How does a binder hold a surface where greasy side chains lie right beside charged ones? Covering a hydrophobic patch can help, but a carboxylate buried along with it loses its water and needs another partner. That is the problem posed by this site on a zinc ribbon domain-containing protein from Methanocella.

The target sequence is: MSELLAKVDMVAQSIELYEDELRIQLLMARKHVIPLKDIVDLEFRRAWFFLAGKLVVVYRENDTLKKVYLPFNFLVGRCVESLVAIMIERLAYVYGNKEAIEFLQMADDAGGMVQCPYCSSMISPEMLICPGCGTPKR

The starting binder, a nanobody, is: QVQLVESGGGLVQPGRSLRLSCAASGYDGDFPLMAWYRQAPGKQRELVASIYINGTTRYADSVKGRFTISRDNGKNTVYLQMNSLKPEDTAVYYCNVWFKDYWGQGTQVTVSS

Here is the predicted structure of the unmutated complex.
């Protein structure tokens, strides 16, 4: 059973990161369930007040490369950035990248991750909303 | 084509400081992860420090407290501030964008009495 690591809900779309898969729900479209092992590339642009951010997930499906675009606004931009950071760490384990695995074993800064009291997810102290459960930090 | 150019290396005495810079060009977007690696003669390349798009940083135990990684907002430029340099920090330093296999030519750092 895959454990939810991070989630960002938007008006008409959502993205959820599980231990072994990524789920993306877009407006008027089917839910995309993408195993992390099938993800081959990520493209990213930060959201600005006047410019939407975007996340592009490039993945393999039936020996064909596909892309999913997730636009997001400035208000959720930091949450999407944090989800992407966690996803990159998970991808390192999934692909068995030796250098990235060694990286994940490094010590964090003292002001790094803390445990969310509601879902026990490791989250950044500066986050206003826990990406694992969506609960506002107090 | 993505290109990475490292700079700021040199020959310094132990205990001194250097600041490395890496400029990335040829990419339309923001890299989710940028990192510094180093390779000493006869050794395997090792990860030194990394910085994620959300500002989270990680460091090798051997440099924690002495080195600081940072990046410019709105640019694909990463820095490594290296304080209290030791002879064992002698290496060629490379920047990298982890998820993609792009490497620069590196910059030499030599710490010697």
């Amino acid at each position: 059973m895959s454990e939810l690591l991070a989630k960002v809900d938007m008006v008409a779309q959502s993205i959820e990161l599980y231990e072994d898969e990524l789920r993306i729900q877009l407006l008027m479209a089917r839910k995309h369930v993408i195993p992390l092992k099938d993800i081959v590339d990520l493209e990213f642009r930060r959201a600005w007040f006047f410019l939407a951010g975007k996340l592009v997930v490039v993945y393999r499906e039936n020996d064909t490369l596909k892309k999913v675009y997730l636009p997001f606004n400035f208000l959720v931009g930091r949450c999407v950035e944090s989800l992407v950071a966690i996803m990159i760490e998970r991808l390192a384990y999934v692909y068995g990248n030796k250098e990235a695995i060694e990286f994940l074993q490094m010590a964090d800064d003292a002001g790094g991750m803390v445990q969310c009291p509601y879902c026990s997810s490791m989250i950044s102290p500066e986050m206003l909303i826990c990406p694992g459960c969506g609960t506002p930090k107090r | 084509q993505v290109q990475l150019v490292e700079s700021g290396g040199g020959l310094v005495q132990p205990g001194r400081s250097l600041r490395l810079s890496c400029a990335a060009s040829g990419y339309d977007g923001d890299f989710p992860l940028m990192a510094w690696y180093r390779q000493a003669p006869g050794k395997q390349r090792e990860l030194v420090a990394s910085i994620y798009i959300n500002g989270t940083t990680r460091y090798a135990d051997s440099v924690k407290g002495r080195f600081t990684i940072s990046r410019d907002n709105g640019k694909n430029t990463v820095y490594l501030q290296m304080n209290s340099l030791k002879p064992e920090d002698t290496a060629v330093y490379y920047c990298n964008v982890w998820f993609k296999d792009y490497w620069g030519q590196g910059t030499q750092v030599t710490v010697s009495s």

Each chain is numbered sequentially, so nanobody positions follow no antibody numbering scheme. The site includes a strand (Val40 to Arg45) with Arg46 just beyond it, a helix running through Glu81, Ile88 and Glu89, and a region around Phe103. All structures and binding effects here come from calculation, with no measurement behind them. Mutations are always in the nanobody, and each variant is compared with the parent sequence, the best design up to that point.

What happens when CDR2 takes both Y52I and R58N? Computed binding goes down sharply. The binder's Tyr52 lies against the target's Ala85, Ile88 and Glu89 and hydrogen-bonds to Glu89, whereas isoleucine reaches only Ala85. Arg58 forms salt bridges with the target's Glu89 and Asp108, which neutral asparagine cannot do. Glu89 thus loses both polar partners, a likely cost, though the two mutations cannot be separated.

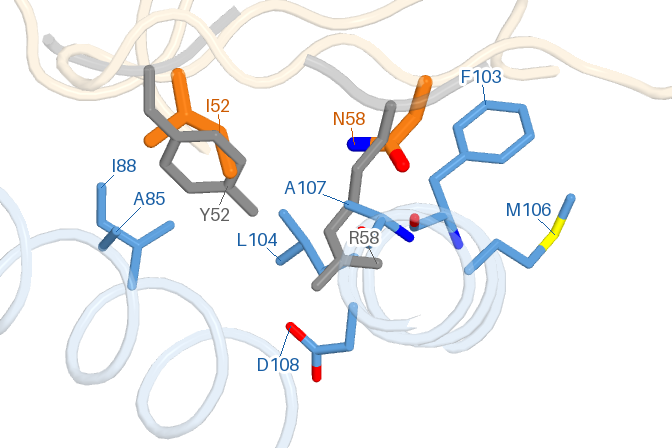
R58N and Y52I near the target's Ala85, Ile88, Phe103 and Asp108, with old side chains gray, new ones orange and target residues blue. Each close-up shows one of several predicted models, with close polar atoms joined by dashes; the text counts only contacts that most of the models share.

How does L33V in CDR1 fare alongside R58Y? The pair sends computed binding down. Valine still touches the target's Ile88, as leucine does. Tyrosine at 58 rests on the target's Phe103 and Ala107 but gives up the salt bridges, which looks like the more consequential change.

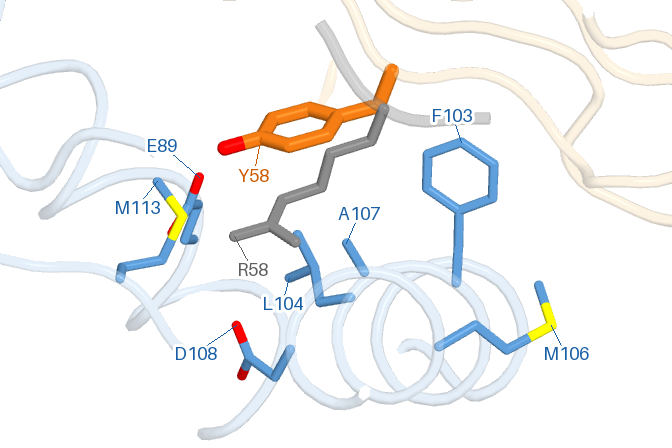
R58Y with the target's Glu89, Phe103, Ala107 and Asp108.

What does Y52F, the removal of one hydroxyl, do by itself? Computed binding goes down. Phenylalanine keeps the packing against the target's Ala85, Ile88 and Glu89, and only the hydrogen bond to Glu89 disappears. This clean comparison suggests that the hydroxyl matters: the ring covers a glutamate, and tyrosine also gives it a donor.

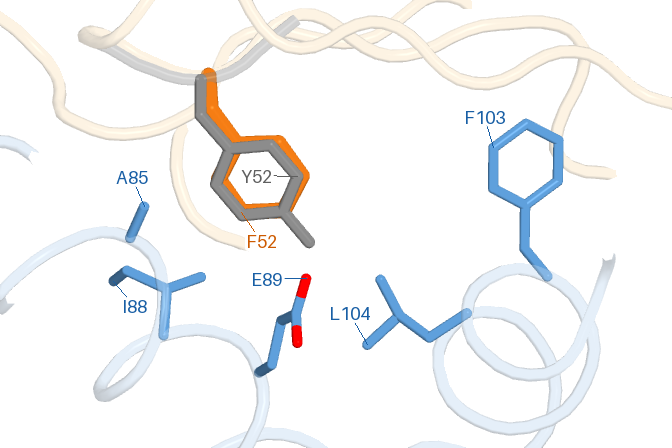
Y52F beside the target's Ala85, Ile88 and Glu89.

What about R58G together with K100R in CDR3? There is a large drop in computed binding. Arginine at 100 preserves lysine's salt bridge to the target's Asp41. Glycine at 58 loses both the salt bridges and the packing on Phe103, and merely grazes Asp108, making it the likelier culprit.

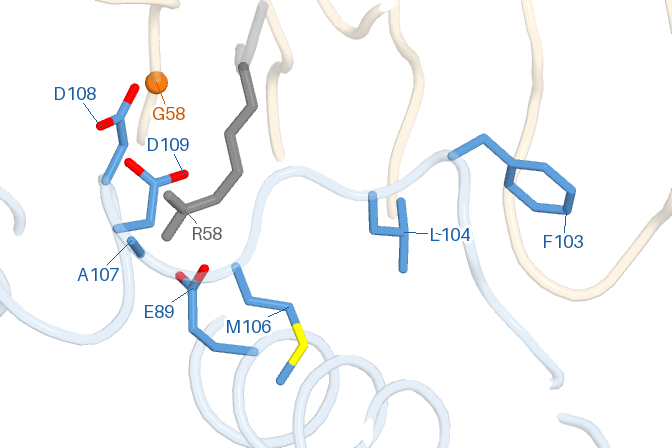
R58G near the target's Glu89, Phe103 and Asp108.

How does CDR2 respond to I53N? Computed binding goes down. The binder's Ile53 sits against the target's Phe44, Arg46 and Glu81, with its backbone hydrogen-bonded to Arg46. Asparagine keeps that bond but no longer packs on Arg46. An amide is probably a poorer match for an aromatic ring and the hydrocarbon stems of charged side chains.

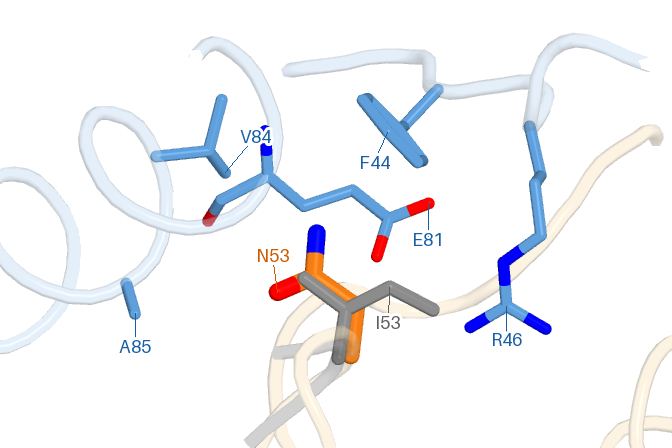
I53N among the target's Phe44, Arg46 and Glu81.

And I53M, at the same position? Here computed binding goes down steeply. Methionine touches the target's Phe44, Glu81 and Val84 but loses Arg46 altogether, and the binder's neighboring Asn54 lets go of Glu81 and Ser82. Being hydrophobic seems insufficient, and the longer, unbranched chain may unsettle the loop.

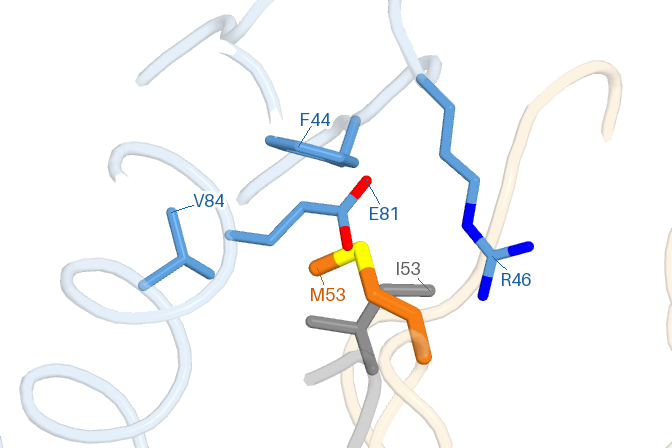
I53M with the target's Phe44, Arg46, Glu81 and Val84.

What follows from D30G and P32D in CDR1? Computed binding goes down a long way, and the model cannot place the nanobody reliably. In the parent sequence, Asp30 hydrogen-bonds to the backbone of the target's Phe44 and Arg46, while Pro32 rests on Val84 and Ile88. A looser loop or a charge against that hydrophobic patch could be responsible.

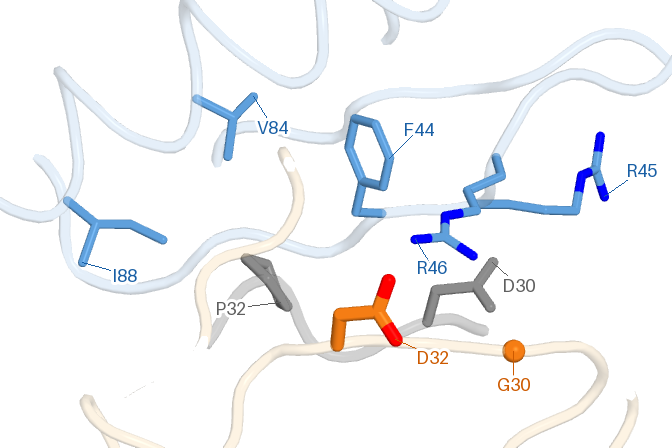
P32D and D30G, laid onto the earlier design's pose, near the target's Phe44, Arg46, Val84 and Ile88.

What is the effect of Y59K in CDR2? Computed binding goes up, and this variant becomes the parent sequence. The contacts offer little explanation: tyrosine only brushes the target's Met106 and Ala107, and lysine only brushes Phe103. A positive charge might suit this acidic neighborhood, but the lysine makes no salt bridge.

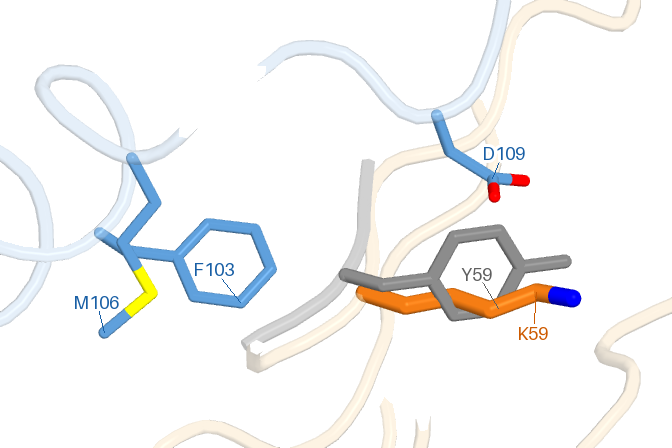
Y59K near the target's Phe103, Met106 and Asp109.

With Lys59 in place, what does F99M do in CDR3? It brings computed binding down. The binder's Phe99 spreads across the target's Val40, Asp41, Leu42, Leu91 and Tyr95, while methionine retains only Asp41 and Leu91. The nanobody's Arg45 and Leu47 also lose their polar links to the target's Glu99. Methionine appears to give up packing without offering anything in exchange.

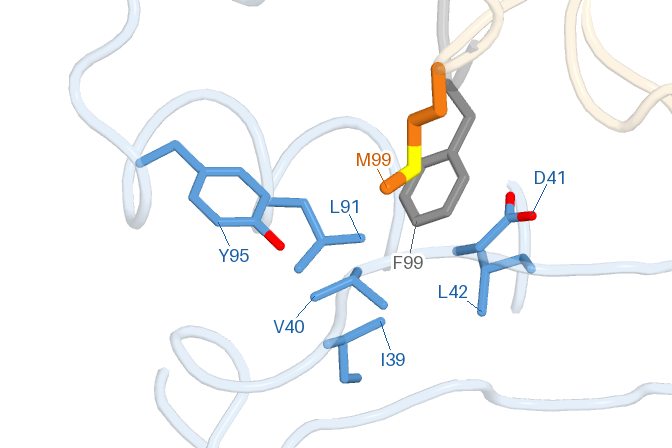
F99M against the target's Val40, Asp41, Leu42, Leu91 and Tyr95.

How do G29A and L33F play out in CDR1? Computed binding goes down. Alanine, like glycine, hardly touches the target's Phe44, and phenylalanine meets Ile88 just as leucine does. The same links to the target's Glu99 vanish, so added bulk may shift the binder, but the local contacts do not explain the result.

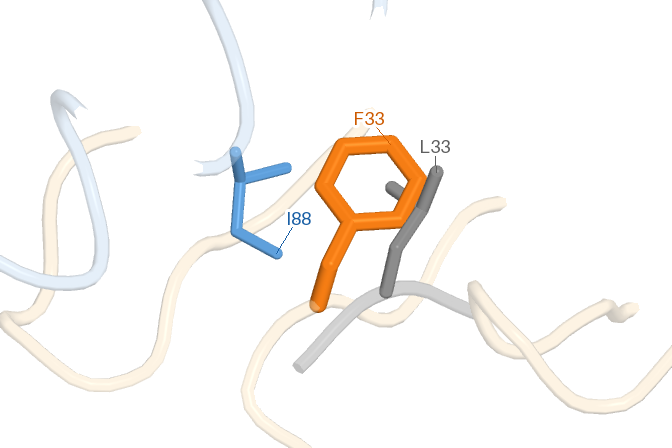
L33F next to the target's Ile88.

What if N54K in CDR2 is combined with W98Y in CDR3? Computed binding goes far down, leaving no trustworthy pose. The parent's Asn54 packs on the target's Glu81 and hydrogen-bonds to Ser82, and its Trp98 covers Ile88, Ala92 and Ala100. Lysine may be too long for the first job, or tyrosine too small for the second.

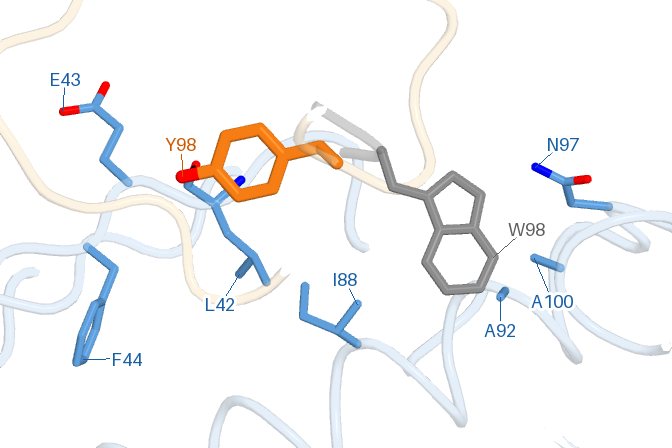
W98Y near the target's Ile88, Ala92 and Ala100.

What comes of Y52L paired with the reversion K59Y? Down goes computed binding. Leucine touches the same helix residues of the target as Tyr52 but cannot hydrogen-bond to Glu89, and the restored Tyr59 finds no stable contact. Both may contribute, since removing the hydroxyl at 52 is costly by itself and the reversion undoes an earlier gain.

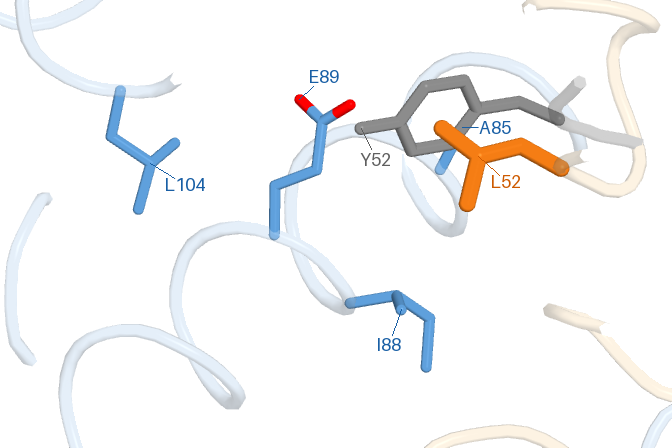
Y52L beside the target's Ala85, Ile88 and Glu89.

How about P32W in CDR1 with T56H in CDR2? Computed binding goes down heavily, and the complex becomes too uncertain to read. The binder's Thr56 has no lasting contact to lose, whereas Pro32 sits directly on the target's Val84 and Ile88. A bulky indole may not fit there, although histidine could share the blame.

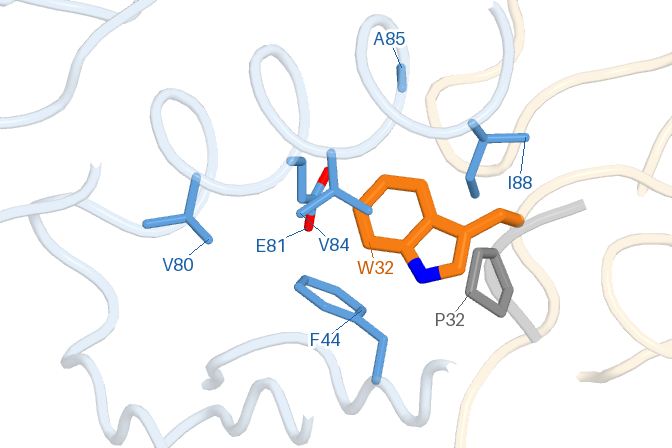
P32W near the target's Phe44, Val84 and Ile88.

What do R58L and W98F do together? Computed binding goes down by a wide margin, again without a dependable pose. Leucine cannot reproduce Arg58's salt bridge to the target's Glu89, and phenylalanine offers less surface than Trp98 for Ile88, Ala92 and Ala100. Either loss could matter.

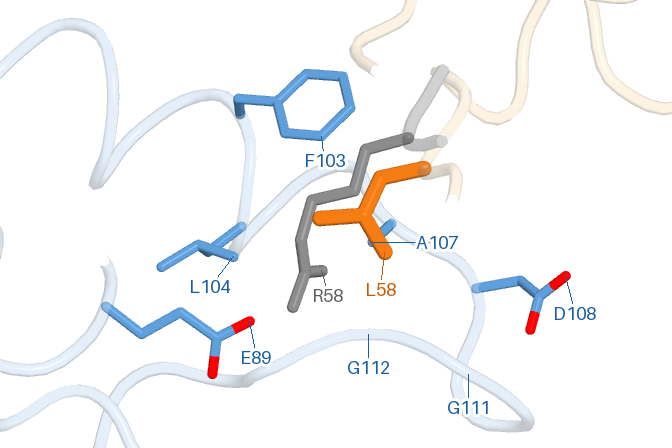
R58L near the target's Glu89, Phe103 and Leu104.

Where do I53L and F99N take the design? Computed binding goes up, and both mutations join Lys59 in the parent sequence. Leucine keeps isoleucine's packing on the target's Phe44, Arg46 and Glu81, though the backbone hydrogen bond to Arg46 goes. Asparagine at 99 trades the ring's packing for hydrogen bonds to the target's Asp41 and the backbone of Val40. Meanwhile the binder's Trp98 gains contact with Asp41 and Leu42, and its Asp61 with Met106, while some contacts with Glu99 and Ala92 are lost.

A plausible reading is that the amide satisfies polar groups on the strand, which methionine could not do, while tryptophan takes over part of the packing. Neither mutation is tested alone, so the credit stays with the pair.

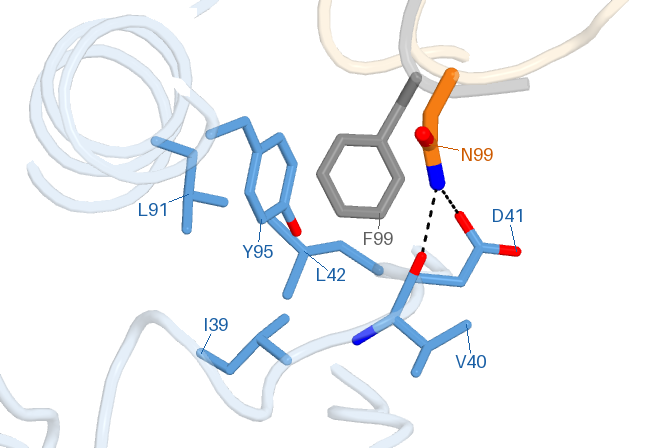
F99N with the target's Val40, Asp41, Leu42 and Leu91.

What does Y52L do alone in this new parent sequence? Computed binding goes down sharply. Leucine again keeps the helix packing and loses the hydrogen bond to the target's Glu89, and the binder's Asn54 loses its bond to Ser82. The binder's Tyr27 gains a hydrogen bond to the target's Phe44 backbone, but that evidently does not compensate.

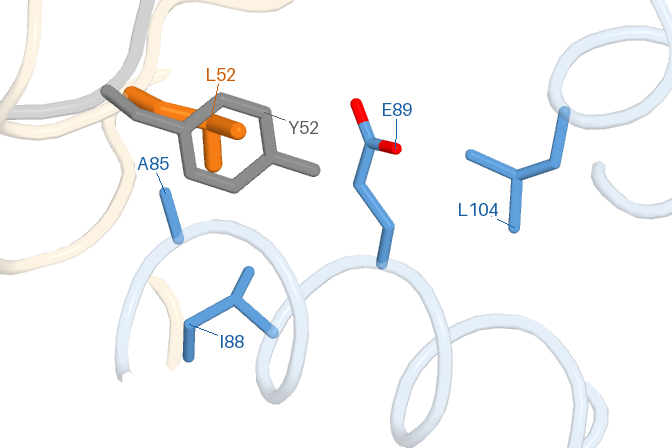
Y52L against the target's Ala85, Ile88 and Glu89.

What about N54D, which changes charge but hardly changes size? The fall in computed binding is large. Aspartate still touches the target's Ser82 but loses the hydrogen bond to it and the packing on Glu81. The binder's Asp30 and Leu53 also stop packing on Arg46. Repulsion from Glu81 and the loss of the amide donor are both likely causes.

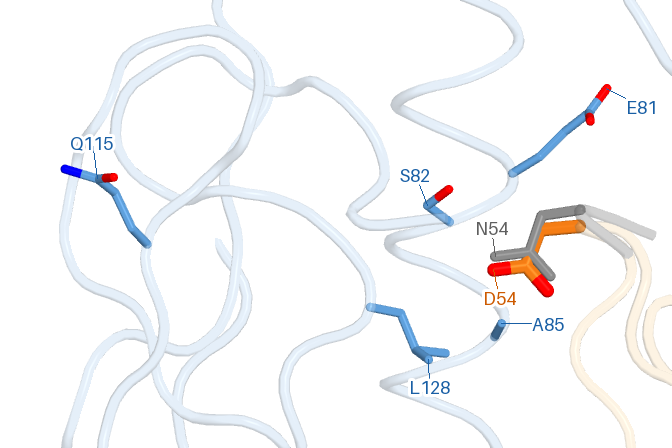
N54D beside the target's Glu81, Ser82 and Ala85.

How does the design respond to G29E with R58S? Computed binding goes down greatly, with no pose the model can settle on. Glutamate adds bulk and charge where glycine only skims the target's Phe44, and serine cannot supply Arg58's salt bridge to Glu89 or its reach to Phe103. The result fits the other replacements of Arg58, though each comes with a second mutation.

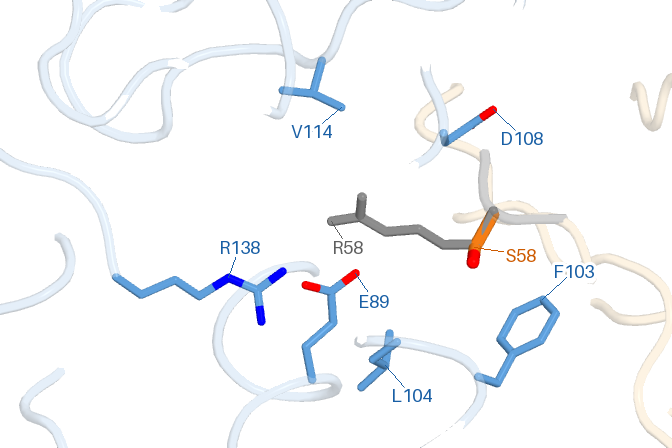
R58S, laid onto the earlier design's pose, near the target's Glu89, Phe103 and Asp108.

The best design overall carries I53L, Y59K and F99N. Its computed binding is far above that of the starting nanobody, and its interface is predicted with confidence.

Its sequence is: QVQLVESGGGLVQPGRSLRLSCAASGYDGDFPLMAWYRQAPGKQRELVASIYLNGTTRKADSVKGRFTISRDNGKNTVYLQMNSLKPEDTAVYYCNVWNKDYWGQGTQVTVSS

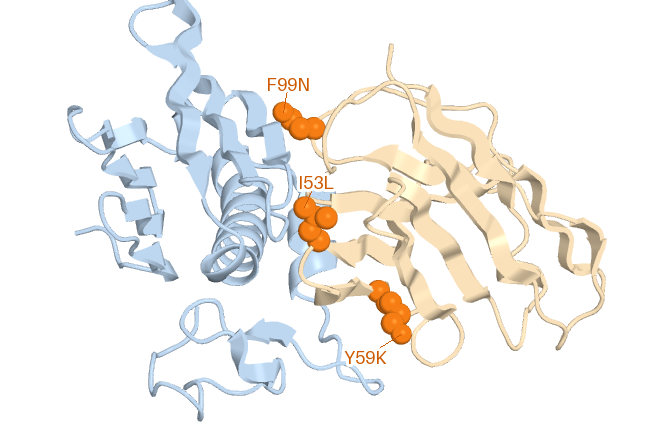
The whole final complex, with the target pale blue, the binder pale orange and the side chains that differ from the start as orange spheres.

For this target, the predictions favor hydrophobic packing with polar partners placed right beside it. The clearest case is CDR2, where Tyr52 both covers the target's helix and hydrogen-bonds to Glu89, and a neutral amide at 54 serves Ser82 next to Glu81. Arg58 pairs with Glu89 and rests on Phe103, while a branched aliphatic side chain at 53 fits against Phe44, Arg46 and Glu81. Lysine is preferred to tyrosine at 59, for reasons the contacts leave open.

In CDR1, the favored design keeps Asp30 bonded to the target's backbone, compact Pro32 on Val84 and Ile88, and Leu33 on Ile88. In CDR3, it uses the broad ring of Trp98 for packing, Asn99 (in company with Leu53) for hydrogen bonds to the strand, and Lys100 for a salt bridge to Asp41.

The predictions argue most directly against losing the hydroxyl at 52, placing asparagine or methionine at 53, putting an acid at 54, or using methionine at 99. Replacing Pro32 or Arg58 and shrinking Trp98 also look unfavorable, though that evidence comes only from paired mutations.